Mutational analysis of a minibinder against a bacterial SDR family oxidoreductase

The target is a bacterial NAD(P)-dependent oxidoreductase of the short-chain dehydrogenase/reductase (SDR) family, and the binder is a 69-residue miniprotein. All structures and binding outcomes described here are computed, and none has been measured.

Target sequence: MPAFEWVHVQLHQQKGMISLSPPTICNSAVFSTVETAVKHFGRLDIVVNNAGIMTMGMIEELNESDARKLMDTNFFGALWVCQAVMPYLRSQRSGHIIQITSIGAIISGPMSGIYSASKFALEGMSEALAKEAEHFGVKLTMVEPGGYWTDLYTSMSYSNPLDSYGTLRDELAKQYSEDSVDSDPSLAAEALMKLVASNNPPLRLILGSMVYDLAMDTLKARMATWEEWEAVSRASEKAIPAPERYGV

Starting binder sequence: MVKFYEISASGKDEKDEESLEKKLSDEFYKILRKDQKLLDKGVNIILTISRERKDDVYTITLRFAVFKI

The two are predicted to dock like this:
Amino acid sequence: MPAFEWVHVQLHQQKGMISLSPPTICNSAVFSTVETAVKHFGRLDIVVNNAGIMTMGMIEELNESDARKLMDTNFFGALWVCQAVMPYLRSQRSGHIIQITSIGAIISGPMSGIYSASKFALEGMSEALAKEAEHFGVKLTMVEPGGYWTDLYTSMSYSNPLDSYGTLRDELAKQYSEDSVDSDPSLAAEALMKLVASNNPPLRLILGSMVYDLAMDTLKARMATWEEWEAVSRASEKAIPAPERYGV
Amino acid sequence: MVKFYEISASGKDEKDEESLEKKLSDEFYKILRKDQKLLDKGVNIILTISRERKDDVYTITLRFAVFKI
Repeated sequence: MPAFEWVHVQLHQQKGMISLSPPTICNSAVFSTVETAVKHFGRLDIVVNNAGIMTMGMIEELNESDARKLMDTNFFGALWVCQAVMPYLRSQRSGHIIQITSIGAIISGPMSGIYSASKFALEGMSEALAKEAEHFGVKLTMVEPGGYWTDLYTSMSYSNPLDSYGTLRDELAKQYSEDSVDSDPSLAAEALMKLVASNNPPLRLILGSMVYDLAMDTLKARMATWEEWEAVSRASEKAIPAPERYGV
Repeated sequence: MVKFYEISASGKDEKDEESLEKKLSDEFYKILRKDQKLLDKGVNIILTISRERKDDVYTITLRFAVFKI
């Protein structure tokens, strides 16, 4: 009958495998890193794209270098990981890509515009990839955590602050001095393990009760606007006859 | 830099599989928290899970690599 045999923990560390980490992210470095991991494991089962940075500023205040660097990390970095892992997952006909996106991929707000742009782009790409990967039995989940507001306030870049935004900036800072809810890393790890164990994981998973409600309200408002203008939208199709060159 | 980890949990019966998975989840979290640079710096993770039964022992093993882009 059962006897209790408990956890045997074994750590394997290999220093110096990736000793060159350039300031800019290029796809060849990502491909090499993934290849190294596959050589160590022999297969891939779960891929977590979590790397990202935050750059804060009103859209008018952003400098080009910071904006490009954020997109390179948050979007292109994740794209290259996906490209690097897909041959292995496709060949296995199994695997699960977990994209750590953000509630900022559903909602955008003042100061977070470039960050949200990167996370919206990530979700656009990820939704397409999910459909492509499904052909090979490969799963994809976008995990949408909240808890930004504290990080946004404390990590803000003001490379080119404009006085015209001072009142708005003060209002945002006042909102942050109230009770804010950060994501609990232990709950994020627990959610990851639940996703890995699921036979039918969702395409999208929001983390956080308050951010869930905010996302739902935002989406409902967006749908309400589309419904208000439905007649105009539908009339545009009826008012535009097909070009004669489509005649089959 | 890539860091590699291996953790496992074992039991005599699979009726404790949920308990073993919870143990692995807790240990996985502890490893990521011990290396604050890995969690707080937005690292990527690649992992594999294997399940093995040998004699009367059921073992779940989690192997993972942590890397930065």

The site centres on a target strand running from Asp45 to Asn49. On one side lie helices bearing Thr33, Val34, Ala37, His40, Phe41 and Val81, and on the other a helix running through Pro185, Met193 and Val196. In the starting model, the binder's second strand pairs with the target strand through backbone hydrogen bonds. Its first and third strands face the Phe41 side, and its first helix faces the Met193 side. Each design is made from, and compared with, the best design so far, called the template.

Design 1. D13I leaves predicted affinity essentially unchanged. Binder Asp13 sits in a loop and has no persistent contact with the target, and isoleucine makes none either. Exchanging a charge for a branched hydrocarbon appears to matter little where there is no partner for either. The starting binder remains the template.

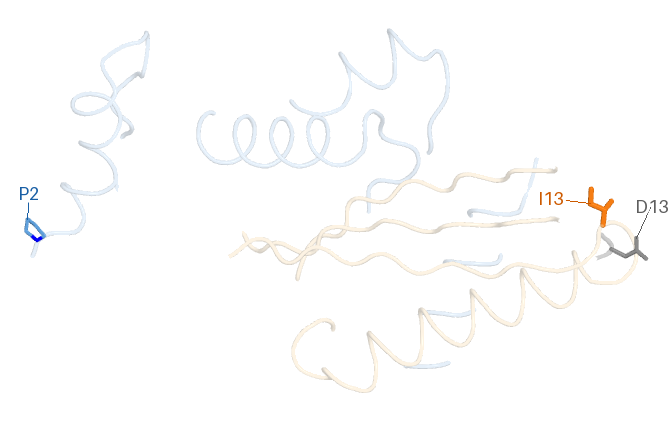
D13I is shown with target Pro2, with the old side chain in gray, the new one in orange and target residues in blue. The close-ups each come from a single predicted structure, whose polar contacts are dashed; a bond that most other predictions lack is treated as absent in the text.

Design 2. With D13H, computed binding is about the same. Histidine offers an aromatic ring that can form hydrogen bonds, but it too finds no lasting partner on the target. Acidic, aliphatic and aromatic residues thus behave alike here, suggesting that this loop position lies outside the working interface. The mutation is not kept.

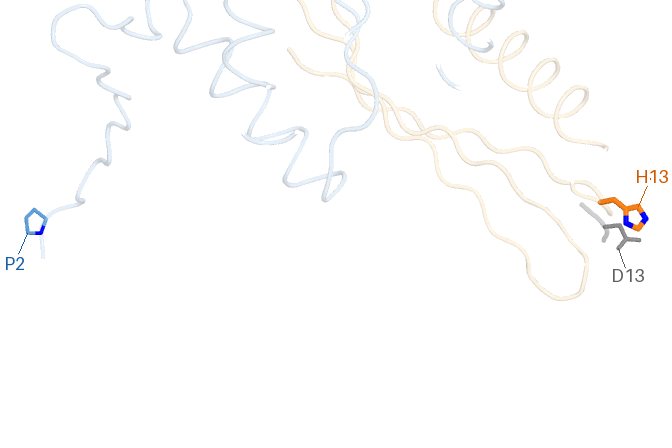
D13H is shown with target Pro2.

Design 3. F4H is predicted to be damaging. In the template, Phe4 on the binder's first strand rests against target Gln14, Ala37, His40 and Phe41. The mutant cannot be placed on the target with confidence, so its contacts are unknown. Histidine keeps a flat ring but is smaller and much more polar, and it plausibly makes a poorer partner for the methyl group of Ala37 and the ring of Phe41. Phenylalanine is retained.

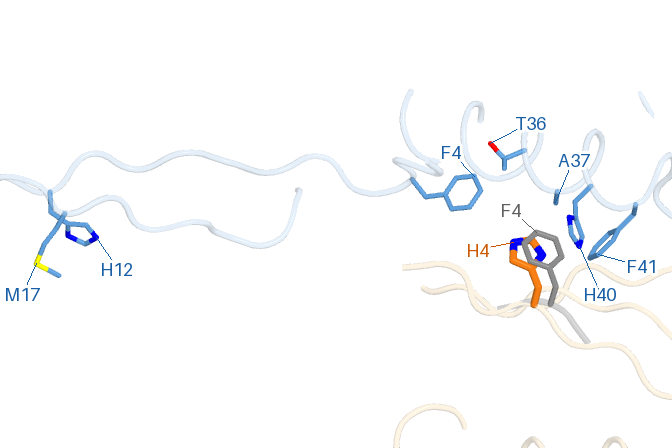
F4H is shown with target Phe4, His12, Met17, Thr36, Ala37, His40 and Phe41.

Design 4. L39M is predicted to be tolerated, without a gain. Leu39, in the binder's second helix, does not engage the target consistently, and the longer, more flexible methionine only grazes target Asp151. Such a glancing contact between a nonpolar side chain and an acidic one would be expected to add little. The template is unchanged.

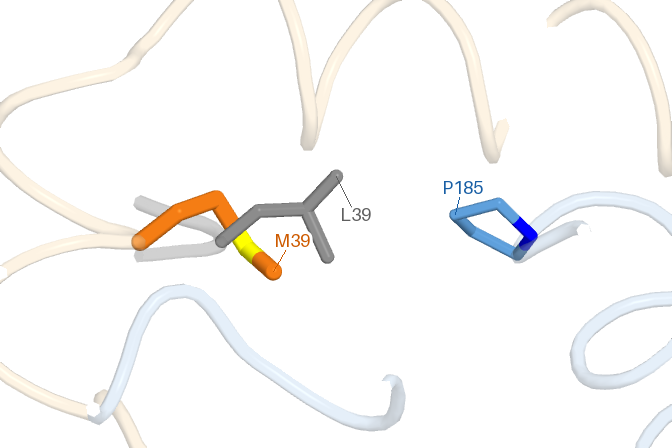
L39M is shown with target Pro185.

Design 5. On introducing T48V, predicted affinity rises sharply. Binder Thr48, on the pairing strand, lies against target Arg43 and Asp45. Valine keeps the contact with Arg43 and trades Asp45 for Phe41. The pose also shifts, and binder Val2 comes to rest on target Thr33. Valine has nearly the shape of threonine and the same preference for strands, but carries a methyl group in place of the hydroxyl. The likely benefit is a fully nonpolar surface against the Phe41 ring and the hydrocarbon stem of Arg43, with no hydroxyl to strip of water. This design becomes the template.

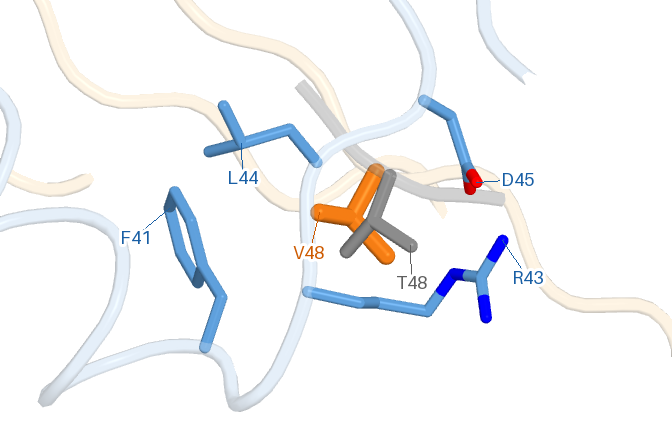
T48V is shown with target Phe41, Arg43, Leu44 and Asp45.

Design 6. S25G has no appreciable effect on computed binding. Ser25, in the binder's first helix, sits against target Met193, which glycine only brushes. Elsewhere, binder Ile49 picks up a contact with target Ile46. The serine side chain seems to contribute little, although that new contact could mask a small loss. Serine stays.

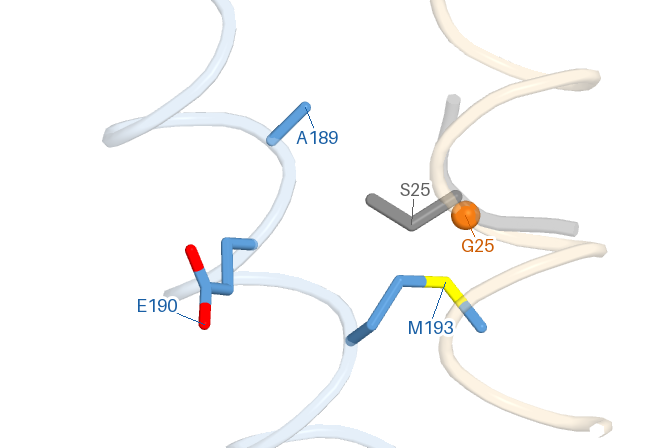
S25G is shown with target Ala189, Glu190 and Met193.

Design 7. Computed binding goes down steeply with L47Y+L62A. On the binder's pairing strand, Tyr47 preserves the backbone hydrogen bonds of Leu47 to target Asp45 and Ile46 and its packing against Ile46, and it also reaches target Val48. On the third strand, shortening Leu62 to alanine removes the contact with target Met193. The pose shifts, and binder Ile45 no longer packs against target Val48. The bulky tyrosine may crowd the strand junction, the alanine may leave a hollow beside Met193, or both; neither mutation is tested alone. Both are discarded.

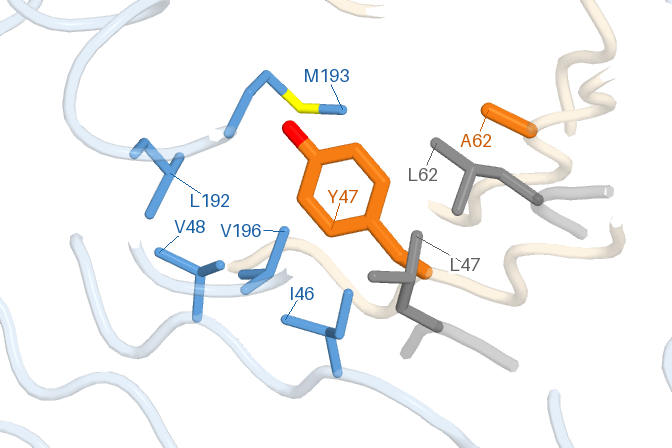
L47Y+L62A is shown with target Ile46, Val48, Leu192, Met193 and Val196.

Design 8. I49H+R63L is predicted to be severely damaging. In the template, binder Ile49 forms a hydrogen bond from its backbone to target Asp45 and lays its side chain on Val196, while binder Arg63 lies against target Phe41. No reliable pose emerges for the mutant. A polar imidazole may suit Val196 poorly, and leucine lacks the reach and charge that let arginine lie along an aromatic ring. These are inferences from the template, and the loss cannot be assigned to either mutation. Neither is carried forward.

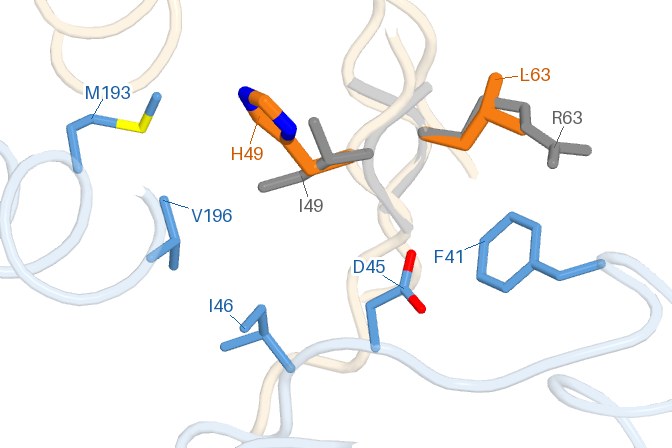
I49H+R63L is laid onto the template's pose, with target Phe41, Asp45, Ile46, Met193 and Val196 drawn.

Design 9. Predicted affinity holds steady with I45L. Both isomers, on the binder's pairing strand, bond backbone to backbone with target Val48 and pack against its side chain. Binder Ile49 again gains a contact with target Ile46. The position apparently accepts an aliphatic residue of this size wherever it branches. The template keeps isoleucine.

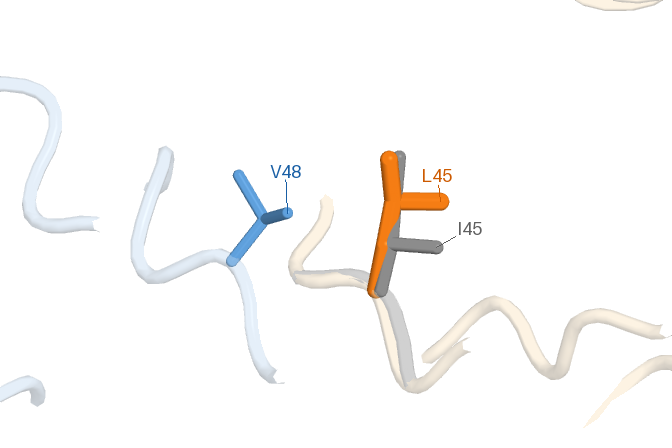
I45L is shown with target Val48.

Design 10. V2L is predicted to be neutral. Val2, near the binder's N terminus, contacts target Thr33, and the longer leucine extends to Thr36 as well. The added contact brings no evident return, perhaps because a chain end meeting partly polar threonines buries little hydrophobic surface. Valine is retained.

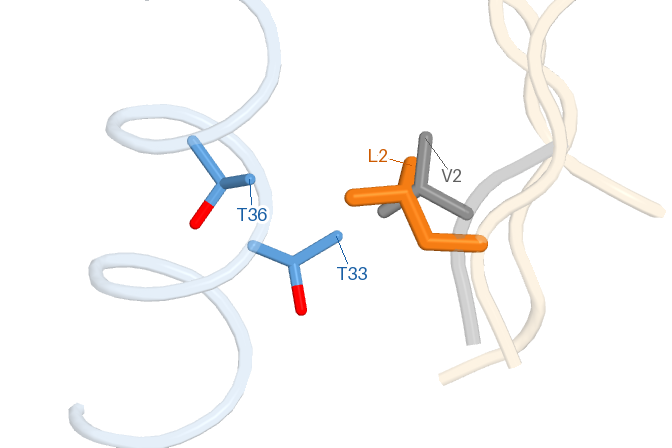
V2L is shown with target Thr33 and Thr36.

Design 11. After K41Q, computed binding stays level. Lys41, in the binder's second helix, makes only marginal contact with target Gly52, and glutamine does the same. The lysine has no acidic partner on the target in the model, which may be why its charge is dispensable. The template does not change.

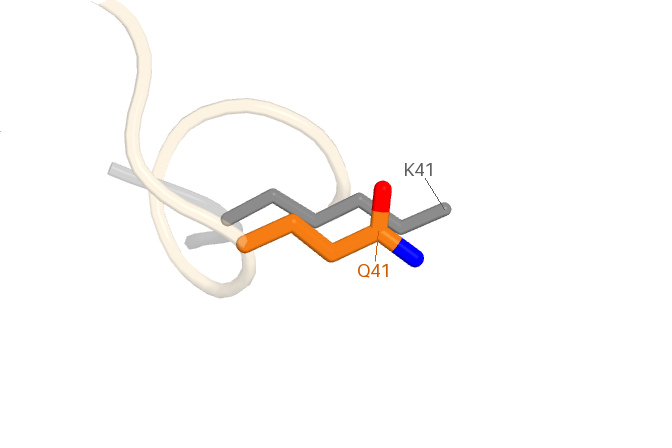
K41Q is shown with the old binder laid onto the new pose, and no target residue is close enough to be drawn.

Design 12. S25W+V43I is predicted to be tolerated but gives no advantage. Where binder Ser25 meets only target Met193, tryptophan spreads across Leu192, Met193 and Val196. In the loop before the pairing strand, binder Ile43 keeps the backbone hydrogen bond of Val43 to target Asn50 and adds backbone bonding to Ala51. Binder Lys22 gains a contact with Met193, and binder Tyr29 exchanges target Ser186 for Trp149. The richer contacts do not explain the flat outcome, and opposing effects of the two mutations cannot be excluded. Neither is kept.

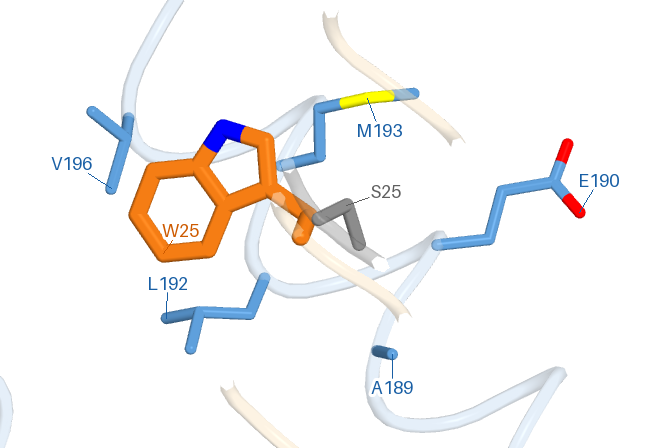
S25W is shown with target Ala189, Glu190, Leu192, Met193 and Val196.

Design 13. Predicted affinity falls heavily with I45P. Like isoleucine, binder Pro45 is modelled with both packing and backbone hydrogen bonding to target Val48, but the pose shifts. Binder Asn44 gains a contact with target Asn49, while binder Ile46 loses target Phe41 and binder Ile69 loses target Val30. Proline has no amide hydrogen to donate, and its ring restricts the backbone. Since leucine is accepted here, distortion of the pairing strand is a likelier cause than the loss of isoleucine itself. The mutation is discarded.

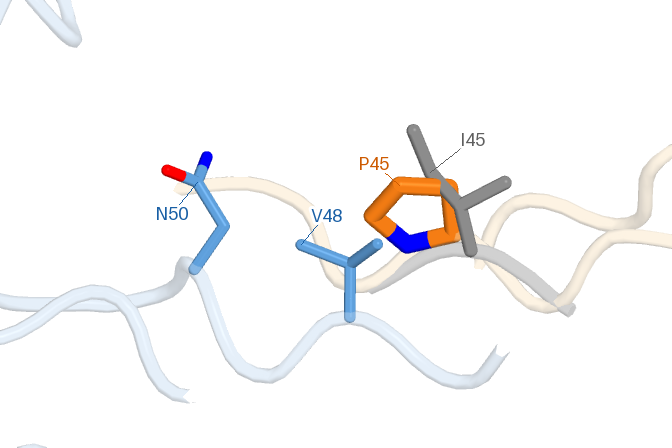
I45P is shown with target Val48 and Asn50.

Design 14. I46L+L47M is predicted to be advantageous. Binder Ile46 contacts target Val34, Phe41 and Leu44, whereas leucine keeps Val34 and exchanges the others for Val47. Binder Met47 preserves the backbone bonds to target Asp45 and Ile46 and the packing on Ile46. The pose shifts, and binder Ile49 meets target Ile46, a contact that also appears without benefit in designs 6 and 9. Adjacent strand residues point to opposite faces, so the pair may improve the hydrophobic fit on both sides of the target strand, although their separate contributions are unknown. This design becomes the template.

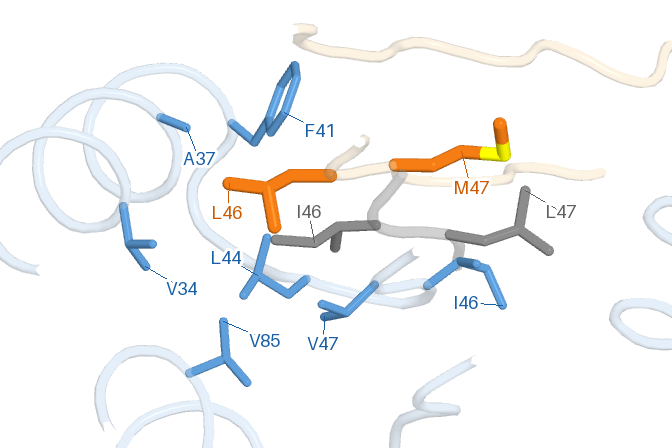
I46L+L47M is shown with target Val34, Ala37, Phe41, Leu44, Ile46, Val47 and Val85.

Design 15. I69V makes little difference to computed binding. The binder's C-terminal Ile69 touches target Ile25, Val30, Ala51 and Gly77, and the shorter valine retains only Gly77. That these losses cost so little suggests that packing at this chain end is loosely held. Isoleucine stays.

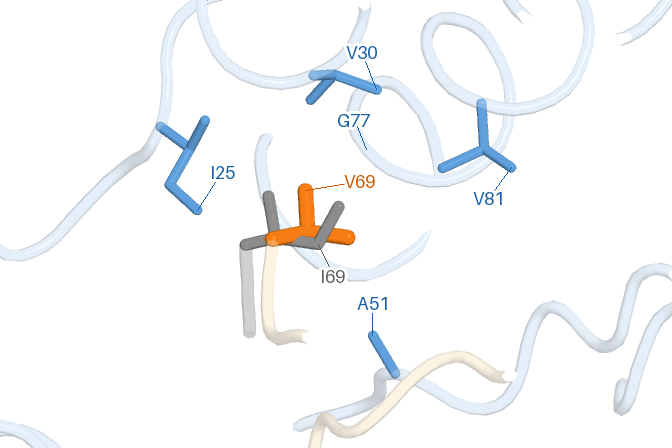
I69V is shown with target Ile25, Val30, Ala51, Gly77 and Val81.

Design 16. Computed binding goes up with E21L. Glu21, in the binder's first helix, only skims target Met193 and Ala197, and leucine does likewise, so the contacts do not account for the gain. Possible reasons are the removal of a negative charge from beside a nonpolar patch and the strong preference of leucine for helices. This design becomes the template.

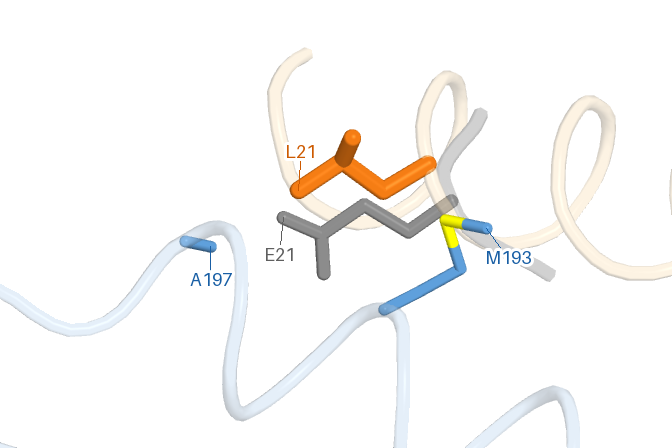
E21L is shown with target Met193 and Ala197.

The best design overall is design 16, which carries E21L+I46L+L47M+T48V. Its interface is modelled with confidence, and its predicted affinity is far above that of the starting binder.

Final binder sequence: MVKFYEISASGKDEKDEESLLKKLSDEFYKILRKDQKLLDKGVNILMVISRERKDDVYTITLRFAVFKI

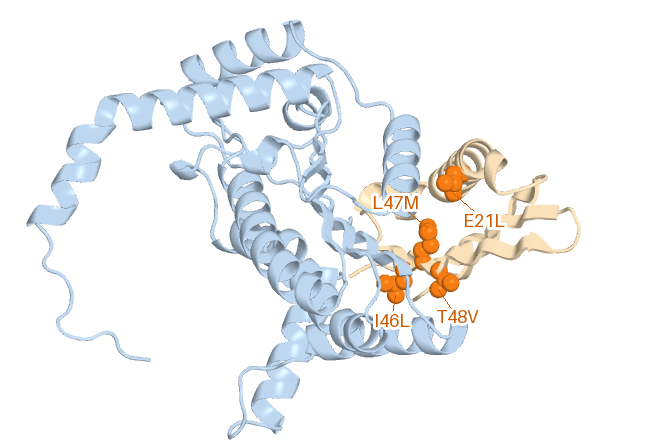
The final complex is shown with the target in pale blue, the binder in pale orange and the side chains that differ from the start as orange spheres.

The predictions favor a binder that pairs a regular strand with target Asp45 to Val48 and covers both flanks with nonpolar side chains. Binder positions 45 to 49 form this core. They favor isoleucine or leucine at 45, leucine at 46 together with methionine at 47, and above all valine rather than threonine at 48, facing target Phe41 and Arg43. Binder Ile49 completes the strand against target Asp45 and Val196.

On the Phe41 flank, the predictions prefer phenylalanine to histidine at binder position 4, and the final model places binder Arg63 and Ala65 against the same target ring. On the Met193 flank, they prefer leucine to glutamate at binder position 21. There, binder Phe28 and Leu62 cover Met193, and binder Lys22 forms a salt bridge with target Glu190, although none of these three is tested alone.

The changes to avoid are proline at position 45, polar residues at 4 and 48, and the combinations L47Y+L62A and I49H+R63L. The substitutions tried at binder positions 2, 13, 25, 39, 41, 43 and 69 leave computed binding about the same, even when they add contacts. The predictions therefore favor refining the fit around the paired strand over extending the edges of the interface.